Fitting a minibinder to the strands of a NUDIX domain

The site on this target, a NUDIX domain-containing protein from Devosiaceae, poses a mixed chemical problem. Its strands display aromatic and aliphatic side chains, interspersed with histidines and charged groups. A binder has to cover the oily surface without stranding polar atoms away from water. All structures and binding outcomes here are computational estimates, and none has been measured.

The target sequence is: MISVDMAGGRFNFRVAGIAVRAGHVLVHRAHWDSHWSLPGGRIELGEESAVALAREIEEELGVTAQVGSLRFVMENFFVDRGRRFHEIGFYYDVTLPDRFPFREDGGVCHFCEDGDARLEFKWVPMASASLDAINFQPARLRGRMGELGAPVHIAHDERAS

The 75-residue starting binder is: MKKKVIQPIPYEEGKDITVQVFTDKGKRFLYIIVLLEENLYLVIVVNLDNGEVWETLAETFEEAEEEAEEYILSQ

Structure prediction before any mutation:
């Protein structure tokens, strides 16, 4: 994982996928989390971000995904336990094989064990109201994942709220 | 195009992290240069018009800037 100390704090680089099917987006959470987010994970040193996303999706979902265009670059500035962070997240379009389960009813369609975490996955409508209801993070993407066109650069300073 | 840099965490002039928007011939690019460790920089260029991402490593900040600029000008 690219996560390094710097003179002014700490830098993290992560990647996540936007998989869409029938107006729904695939979300996941660890069983102890109170919020849902996009599947993804860590980028290893010397690994291109799209390659990292494909690897993480295969590890979590058991399928080979087609990684498409970058849709969002999100910079997030925050303080956690007294340490400053600058986090960059890359959000790519992802196409999953048809054999990957789809449930329109919002039930959990897939599980994955990741260390001590049990990850659960479900499809939710992409509408802002549906994403609000599950406390989807990052909040800045709610209602925007169905947009077409050029990637959007978003900078969010949680410290200035 | 005007650069937009958001860095609320102060960094040394050693350019630990640079994030800038650059415009060349009407094409928009976001470039990211991160010092990962001594003599190792991560270089990322995002084409803000189509979402293509180009990534490489460099040994100095100057090399990293040159790599990013060379890529952008080749587009």

The binder meets the site with five strands. Each candidate adds mutations to the working design, the best binder so far, and is compared with it. Because mutations arrive in groups, an outcome belongs to the whole group.

We begin with I17N and V53A, and predicted affinity decreases sharply. Binder Ile17 originally rests against target Phe11 and His86, and binder Val53 against target Leu70, Phe90 and Tyr92. The candidate cannot be placed reliably, so its contacts are unknown, but removing hydrophobic surface from two separate patches is a plausible cause.

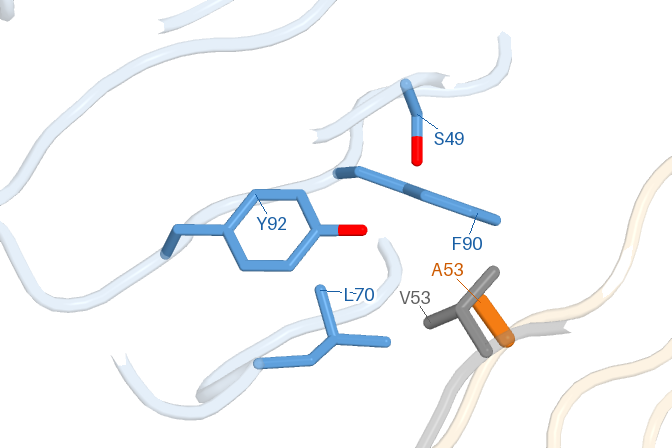
V53A beside target Ser49, Leu70, Phe90 and Tyr92, with the old side chain in gray, the new one in orange and target residues in blue. Only one of the repeated predictions is pictured each time, with dashes for its possible hydrogen bonds; only those that persist from model to model count as bonds in the text.

With L36F and L40Y, the modelled interaction gets weaker. In the binder's third strand, Phe36 keeps the leucine's contact with target Val4 and adds Ile2 and Leu45. Binder Tyr40, however, gives up its predecessor's hold on that same Leu45. Larger rings need not improve the overall fit.

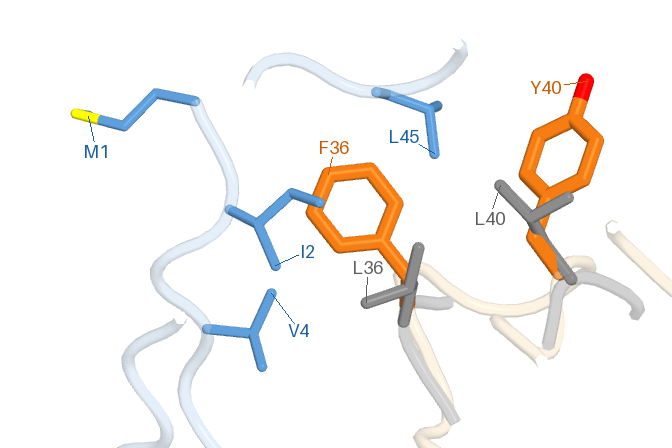
L36F and L40Y near target Ile2, Val4 and Leu45.

Q7Y and I9M, both in the first strand, leave predicted affinity about unchanged. Binder Tyr7 gains a hydrogen bond to target Glu75 and leans on His153. Binder Met9 trades target Arg84, Phe85 and His86 for Phe77, while binder Tyr11 leaves target Met6. Gains and losses may cancel, and the working design stays as it is.

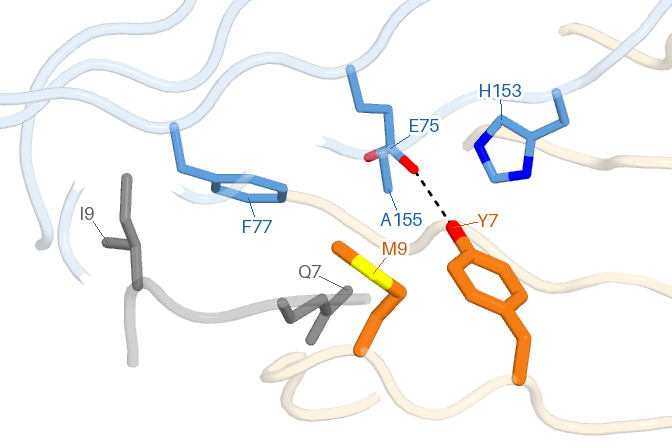
Q7Y and I9M near target Glu75, Phe77 and His153, with the old binder superposed on the new pose.

The candidate carrying I17K and L57F ranks lower. Binder Lys17 retains target Phe11 and His86 and reaches Met6, which binder Tyr11 loses. Binder Phe57 turns a glancing contact with target Leu45 into packing on Leu45 and Gly46. Lysine's carbon chain can pack, but its charge may be costly so near a hydrophobic patch.

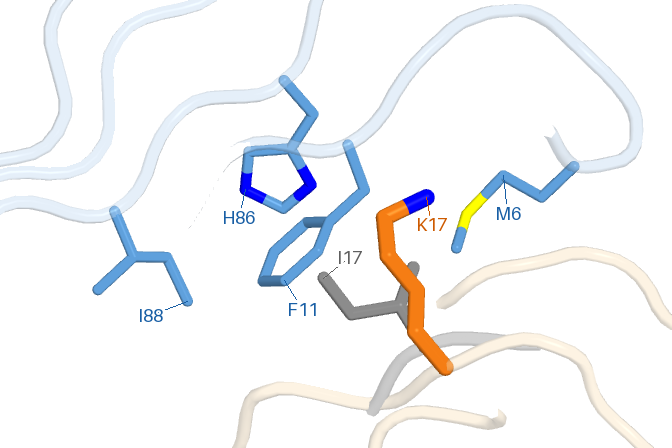
I17K among target Met6, Phe11, His86 and Ile88.

Combining L30R, L48M and E55T makes the modelled interaction much weaker. Binder Arg30 hydrogen-bonds to target His153 but lacks the leucine's contact with Val73, and Met48, in a binder loop, settles along target Pro151 to His153. In the fifth strand, Thr55 loses Glu55's packing and hydrogen bonds around target Glu48 and Ser49. The binder shifts, and the new contacts apparently fail to repay these losses.

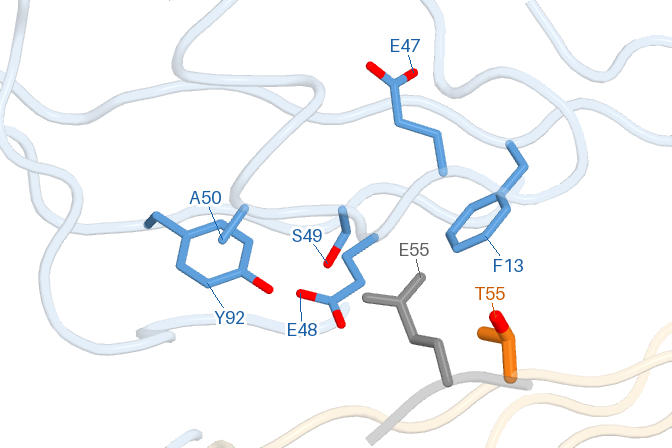
E55T near target Phe13, Glu48 and Ser49.

Y11E with N50D is predicted to be harmless, though not an improvement to carry forward. Binder Glu11 surrenders the tyrosine's contact with target Met6 and its hydrogen bond to His86, while binder position 50 only grazes target Pro151 either way. The tyrosine's contacts may therefore be worth little.

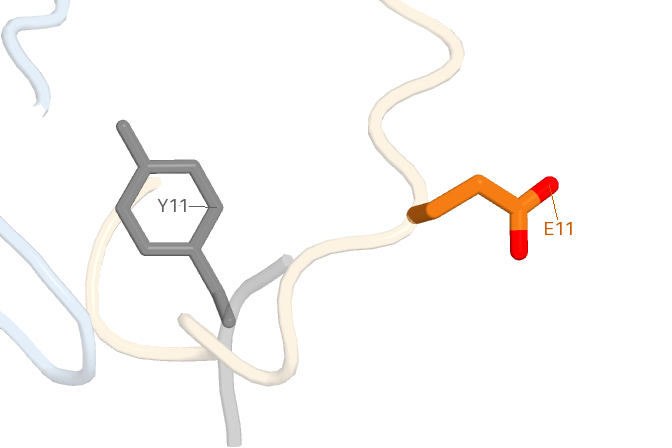
Y11E, with the old binder superposed on the new pose and no target residue close enough to draw.

For W54F and E59D, predicted affinity increases. Neither binder position, one in the fifth strand and one in a loop, touches the target consistently before or after, so contacts do not explain the gain. This candidate becomes the working design.

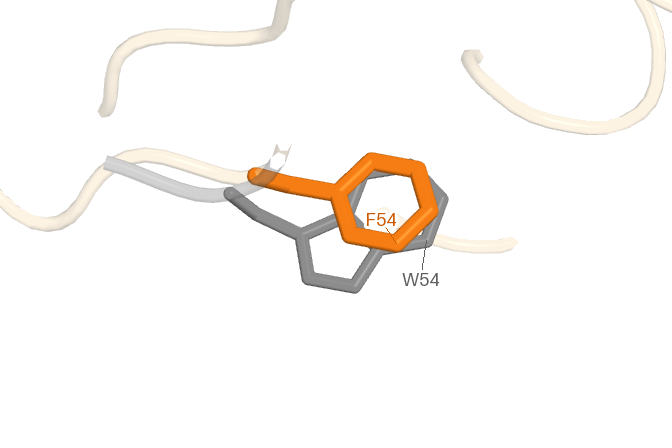
W54F, with no target residue close enough to draw.

Next come Q7F, L57F and the reversion D59E, which together rank lower. Binder positions 7 and 59 have no lasting target contact in either form. Binder Phe57 adds target Gly46 to the leucine's contact with Leu45, and the pose moves. Both candidates containing Phe57 have fallen behind, hinting that its bulk is unwelcome.

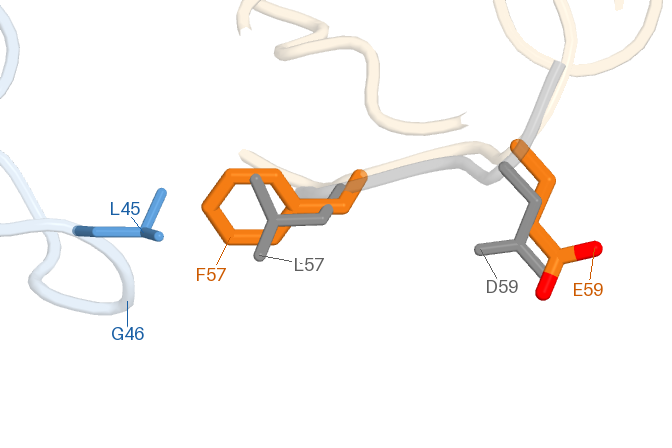
L57F and D59E, with target Leu45 and Gly46.

D16E, L36I and E55I are predicted to be harmful as a set. The first two preserve the binder's contacts with target Met6, Ala7 and Val4. Binder Ile55 reaches target Phe13 but cannot hydrogen-bond to Ser49. As the binder shifts, its fourth strand loses contacts: Leu40 with target Leu45, Leu42 with Phe13, and Val46 with Leu70. Binder Leu42 picks up target Ile2, seemingly a poor exchange.

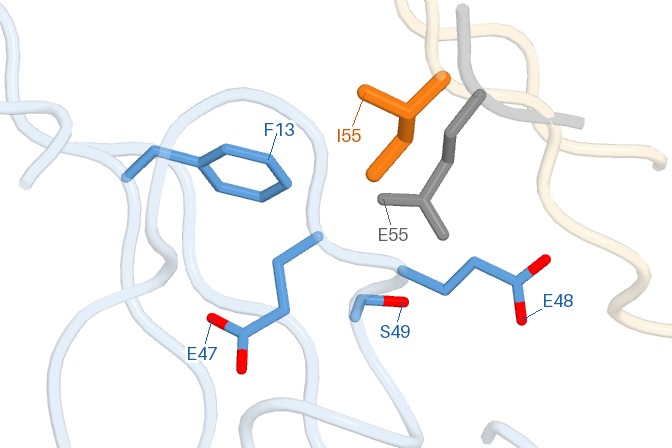
E55I near target Phe13, Glu48 and Ser49.

Predicted affinity also decreases with L36F and E55Q. Binder Phe36 again spreads over target Ile2, Val4 and Leu45. Binder Gln55 bonds to the target backbone at Glu47 and Ser49, but loses the glutamate's packing and its bond to the serine side chain. The same fourth-strand contacts disappear, suggesting that position 55 influences how the whole sheet sits.

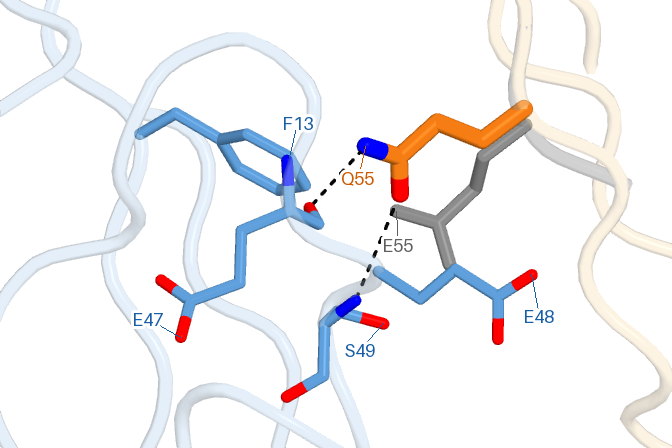
E55Q near target Glu47, Glu48 and Ser49.

Pairing P8E with L42F weakens the modelled interaction. Binder Glu8 abandons the proline's contacts with target Phe77 and Ala155. Binder Phe42 keeps target Phe13 and adds Ile2, but binder Leu36 comes away from target Val4. In this pose, the lost packing may outweigh what the ring adds.

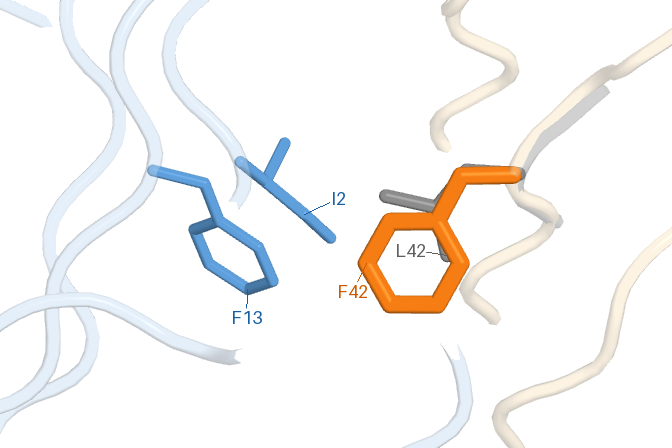
L42F beside target Ile2 and Phe13.

V34T, L48I and E55K rank far lower, with no trustworthy binding pose. In the working design, binder Val34 lies on target Phe11, binder Leu48 is peripheral, and binder Glu55 bonds to target Ser49. A hydroxyl against the aromatic ring and a charge reversal at 55 are both possible liabilities.

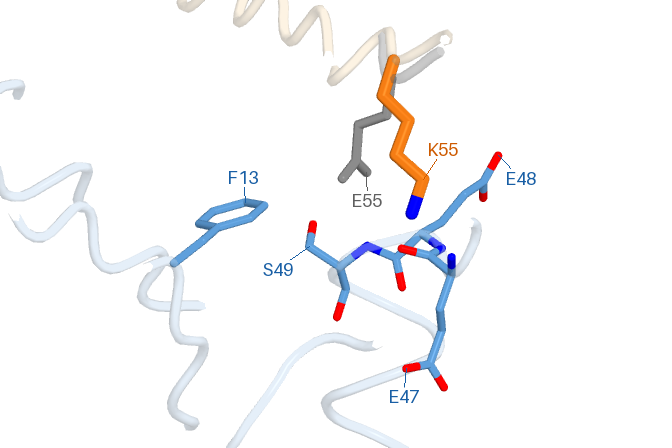
E55K near target Glu47, Glu48 and Ser49, with the candidate superposed on the working design's pose.

With D49Q and E55K, predicted affinity decreases steeply. Binder position 49 remains at the fringe, by target Ala150. Binder Lys55 exchanges the Ser49 hydrogen bonds for one to the backbone of target Glu47, and the fourth strand again slips from target Leu45, Phe13 and Leu70. Lysine is the likelier culprit, even though the nearby target glutamates might seem to invite it.

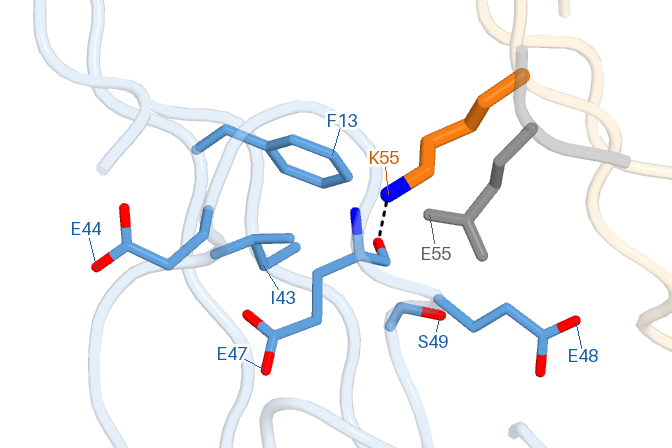
E55K near target Phe13, Glu47, Glu48 and Ser49.

F22E, L42F and E55M make the modelled interaction stronger. Binder position 22 stays out of contact. Binder Phe42 now spans target Ile2, Phe11 and Phe13, where leucine met only Phe13, and binder Met55 trades the Ser49 bonds for packing on target Phe13 and Glu48. The pose adjusts: binder Ile17 loses its contacts, but Ile6 gains target His153, Gln7 gains Phe77, and Thr18 bonds to Glu75. Since L42F earlier appeared in a lower-ranked candidate, its ring may need a partner such as flexible methionine around target Phe13. All three mutations enter the working design.

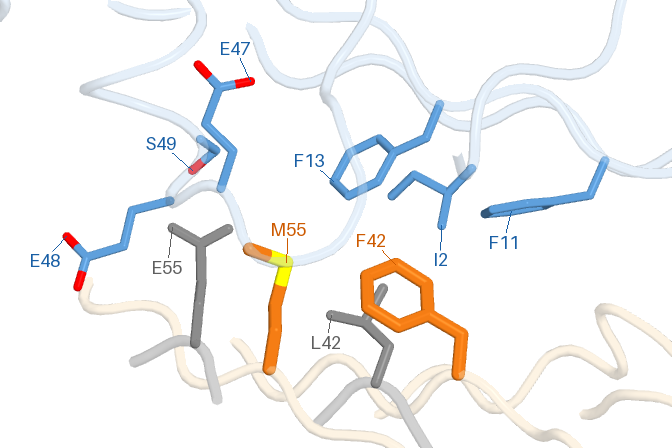
L42F and E55M around target Ile2, Phe11, Phe13 and Glu48.

The combination of I6E, R28V and N47Q is predicted to be very harmful. Binder positions 28 and 47 contribute little contact either way, but Glu6 loses the isoleucine's packing on target His153. The binder moves, separating its Leu30 from target Val73 and His153, and its Gln7 from Phe77. Other binder residues move in, apparently without compensating.

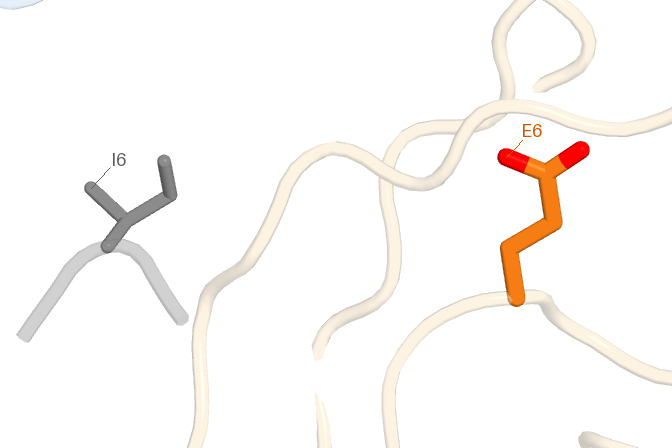
I6E, with the old binder superposed on the new pose and no target residue close enough to draw.

E12L, I32S and V34L produce a large drop in predicted affinity. Leu12, in a binder loop, replaces a salt bridge to target Arg84 with packing on Met6, Gly9 and Arg84. Binder Ser32 scarcely reaches target Glu75 and Ile88, which isoleucine covered. Binder Leu34 keeps target Phe11, but binder Leu36 and Phe42 lose it. This may leave a gap in one place and crowding in another.

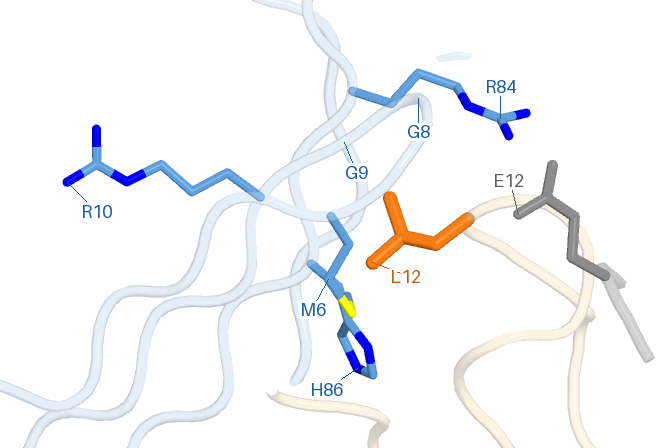
E12L near target Met6, Gly9 and Arg84, with the old binder superposed on the new pose.

The aromatic trio Y11W, L30F and L36F ranks much lower. Binder Trp11 covers target Met6, Arg84 to His86, and Arg159, where tyrosine now only brushes Arg84. Binder Phe30 keeps target Val73 and His153. Binder Phe36 swaps target Phe11 for Val4 and Leu45, and binder Phe42 also loses Phe11. Uncovering that ring may cost more than tryptophan provides.

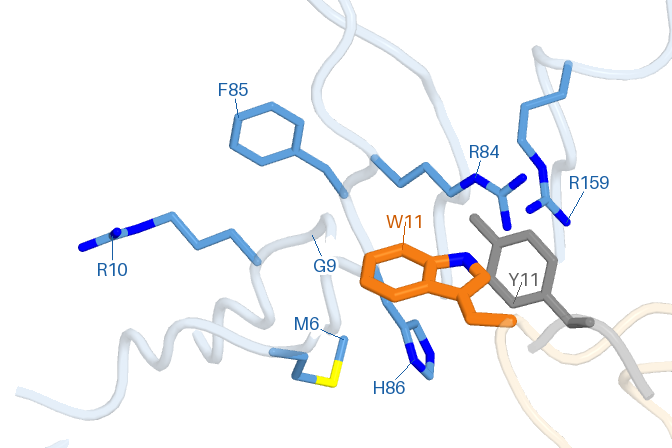
Y11W near target Met6, Arg84, Phe85, His86 and Arg159.

P8E and E13D are predicted to be helpful and are kept. Neither new residue holds a target contact, but binder Gln7 now hydrogen-bonds to target Asp157, Ile9 gains Phe77, and Asp16 bonds to His86. Unlike in the earlier P8E candidate, the proline being replaced only skims the target, so removing it may cost little and let its strand settle.

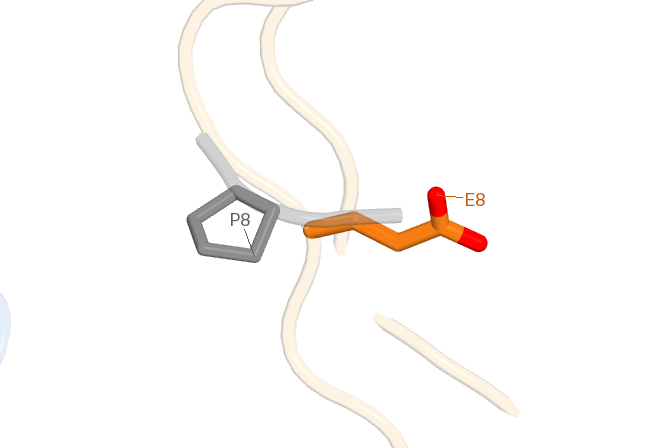
P8E, with the old binder superposed on the new pose and no target residue close enough to draw.

That candidate is the best overall, ranking far above the start with a confidently predicted interface. It carries P8E, E13D, F22E, L42F, W54F, E55M and E59D: MKKKVIQEIPYEDGKDITVQVETDKGKRFLYIIVLLEENLYFVIVVNLDNGEVFMTLADTFEEAEEEAEEYILSQ

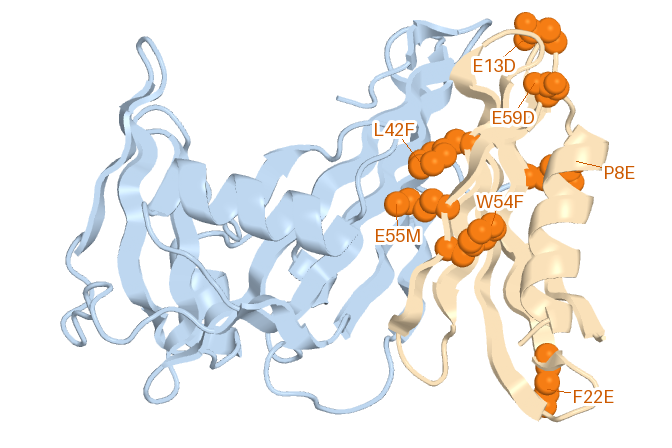
The final complex, with the target in pale blue, the binder in pale orange and side chains that differ from the start as orange spheres.

The predictions favor a closely fitted hydrophobic sheet on this target. Binder Val34, Leu36 and Phe42 cover target Phe11, while Phe42, Ile44 and Met55 surround Phe13. Medium aliphatic side chains suit the remaining surface: binder Val46 and Val53 on target Phe90, Ile32 on Ile88, Ile6 and Leu30 on His153, and Ile9 on Phe77. Polar partners complete the fit, with binder Gln7, Asp16, Thr18 and Gln20 bonding to target Asp157, His86, Glu75 and His153, respectively.

Although no mutation was tested alone, the predictions argue against shrinking the central hydrophobic residues or making them polar, against phenylalanine at binder positions 36 and 57, and against lysine at 55. That position fares best with methionine, accompanied by Phe42, and otherwise with the original glutamate. Above all, they favor side chains that add contact while leaving their neighbors seated on the target.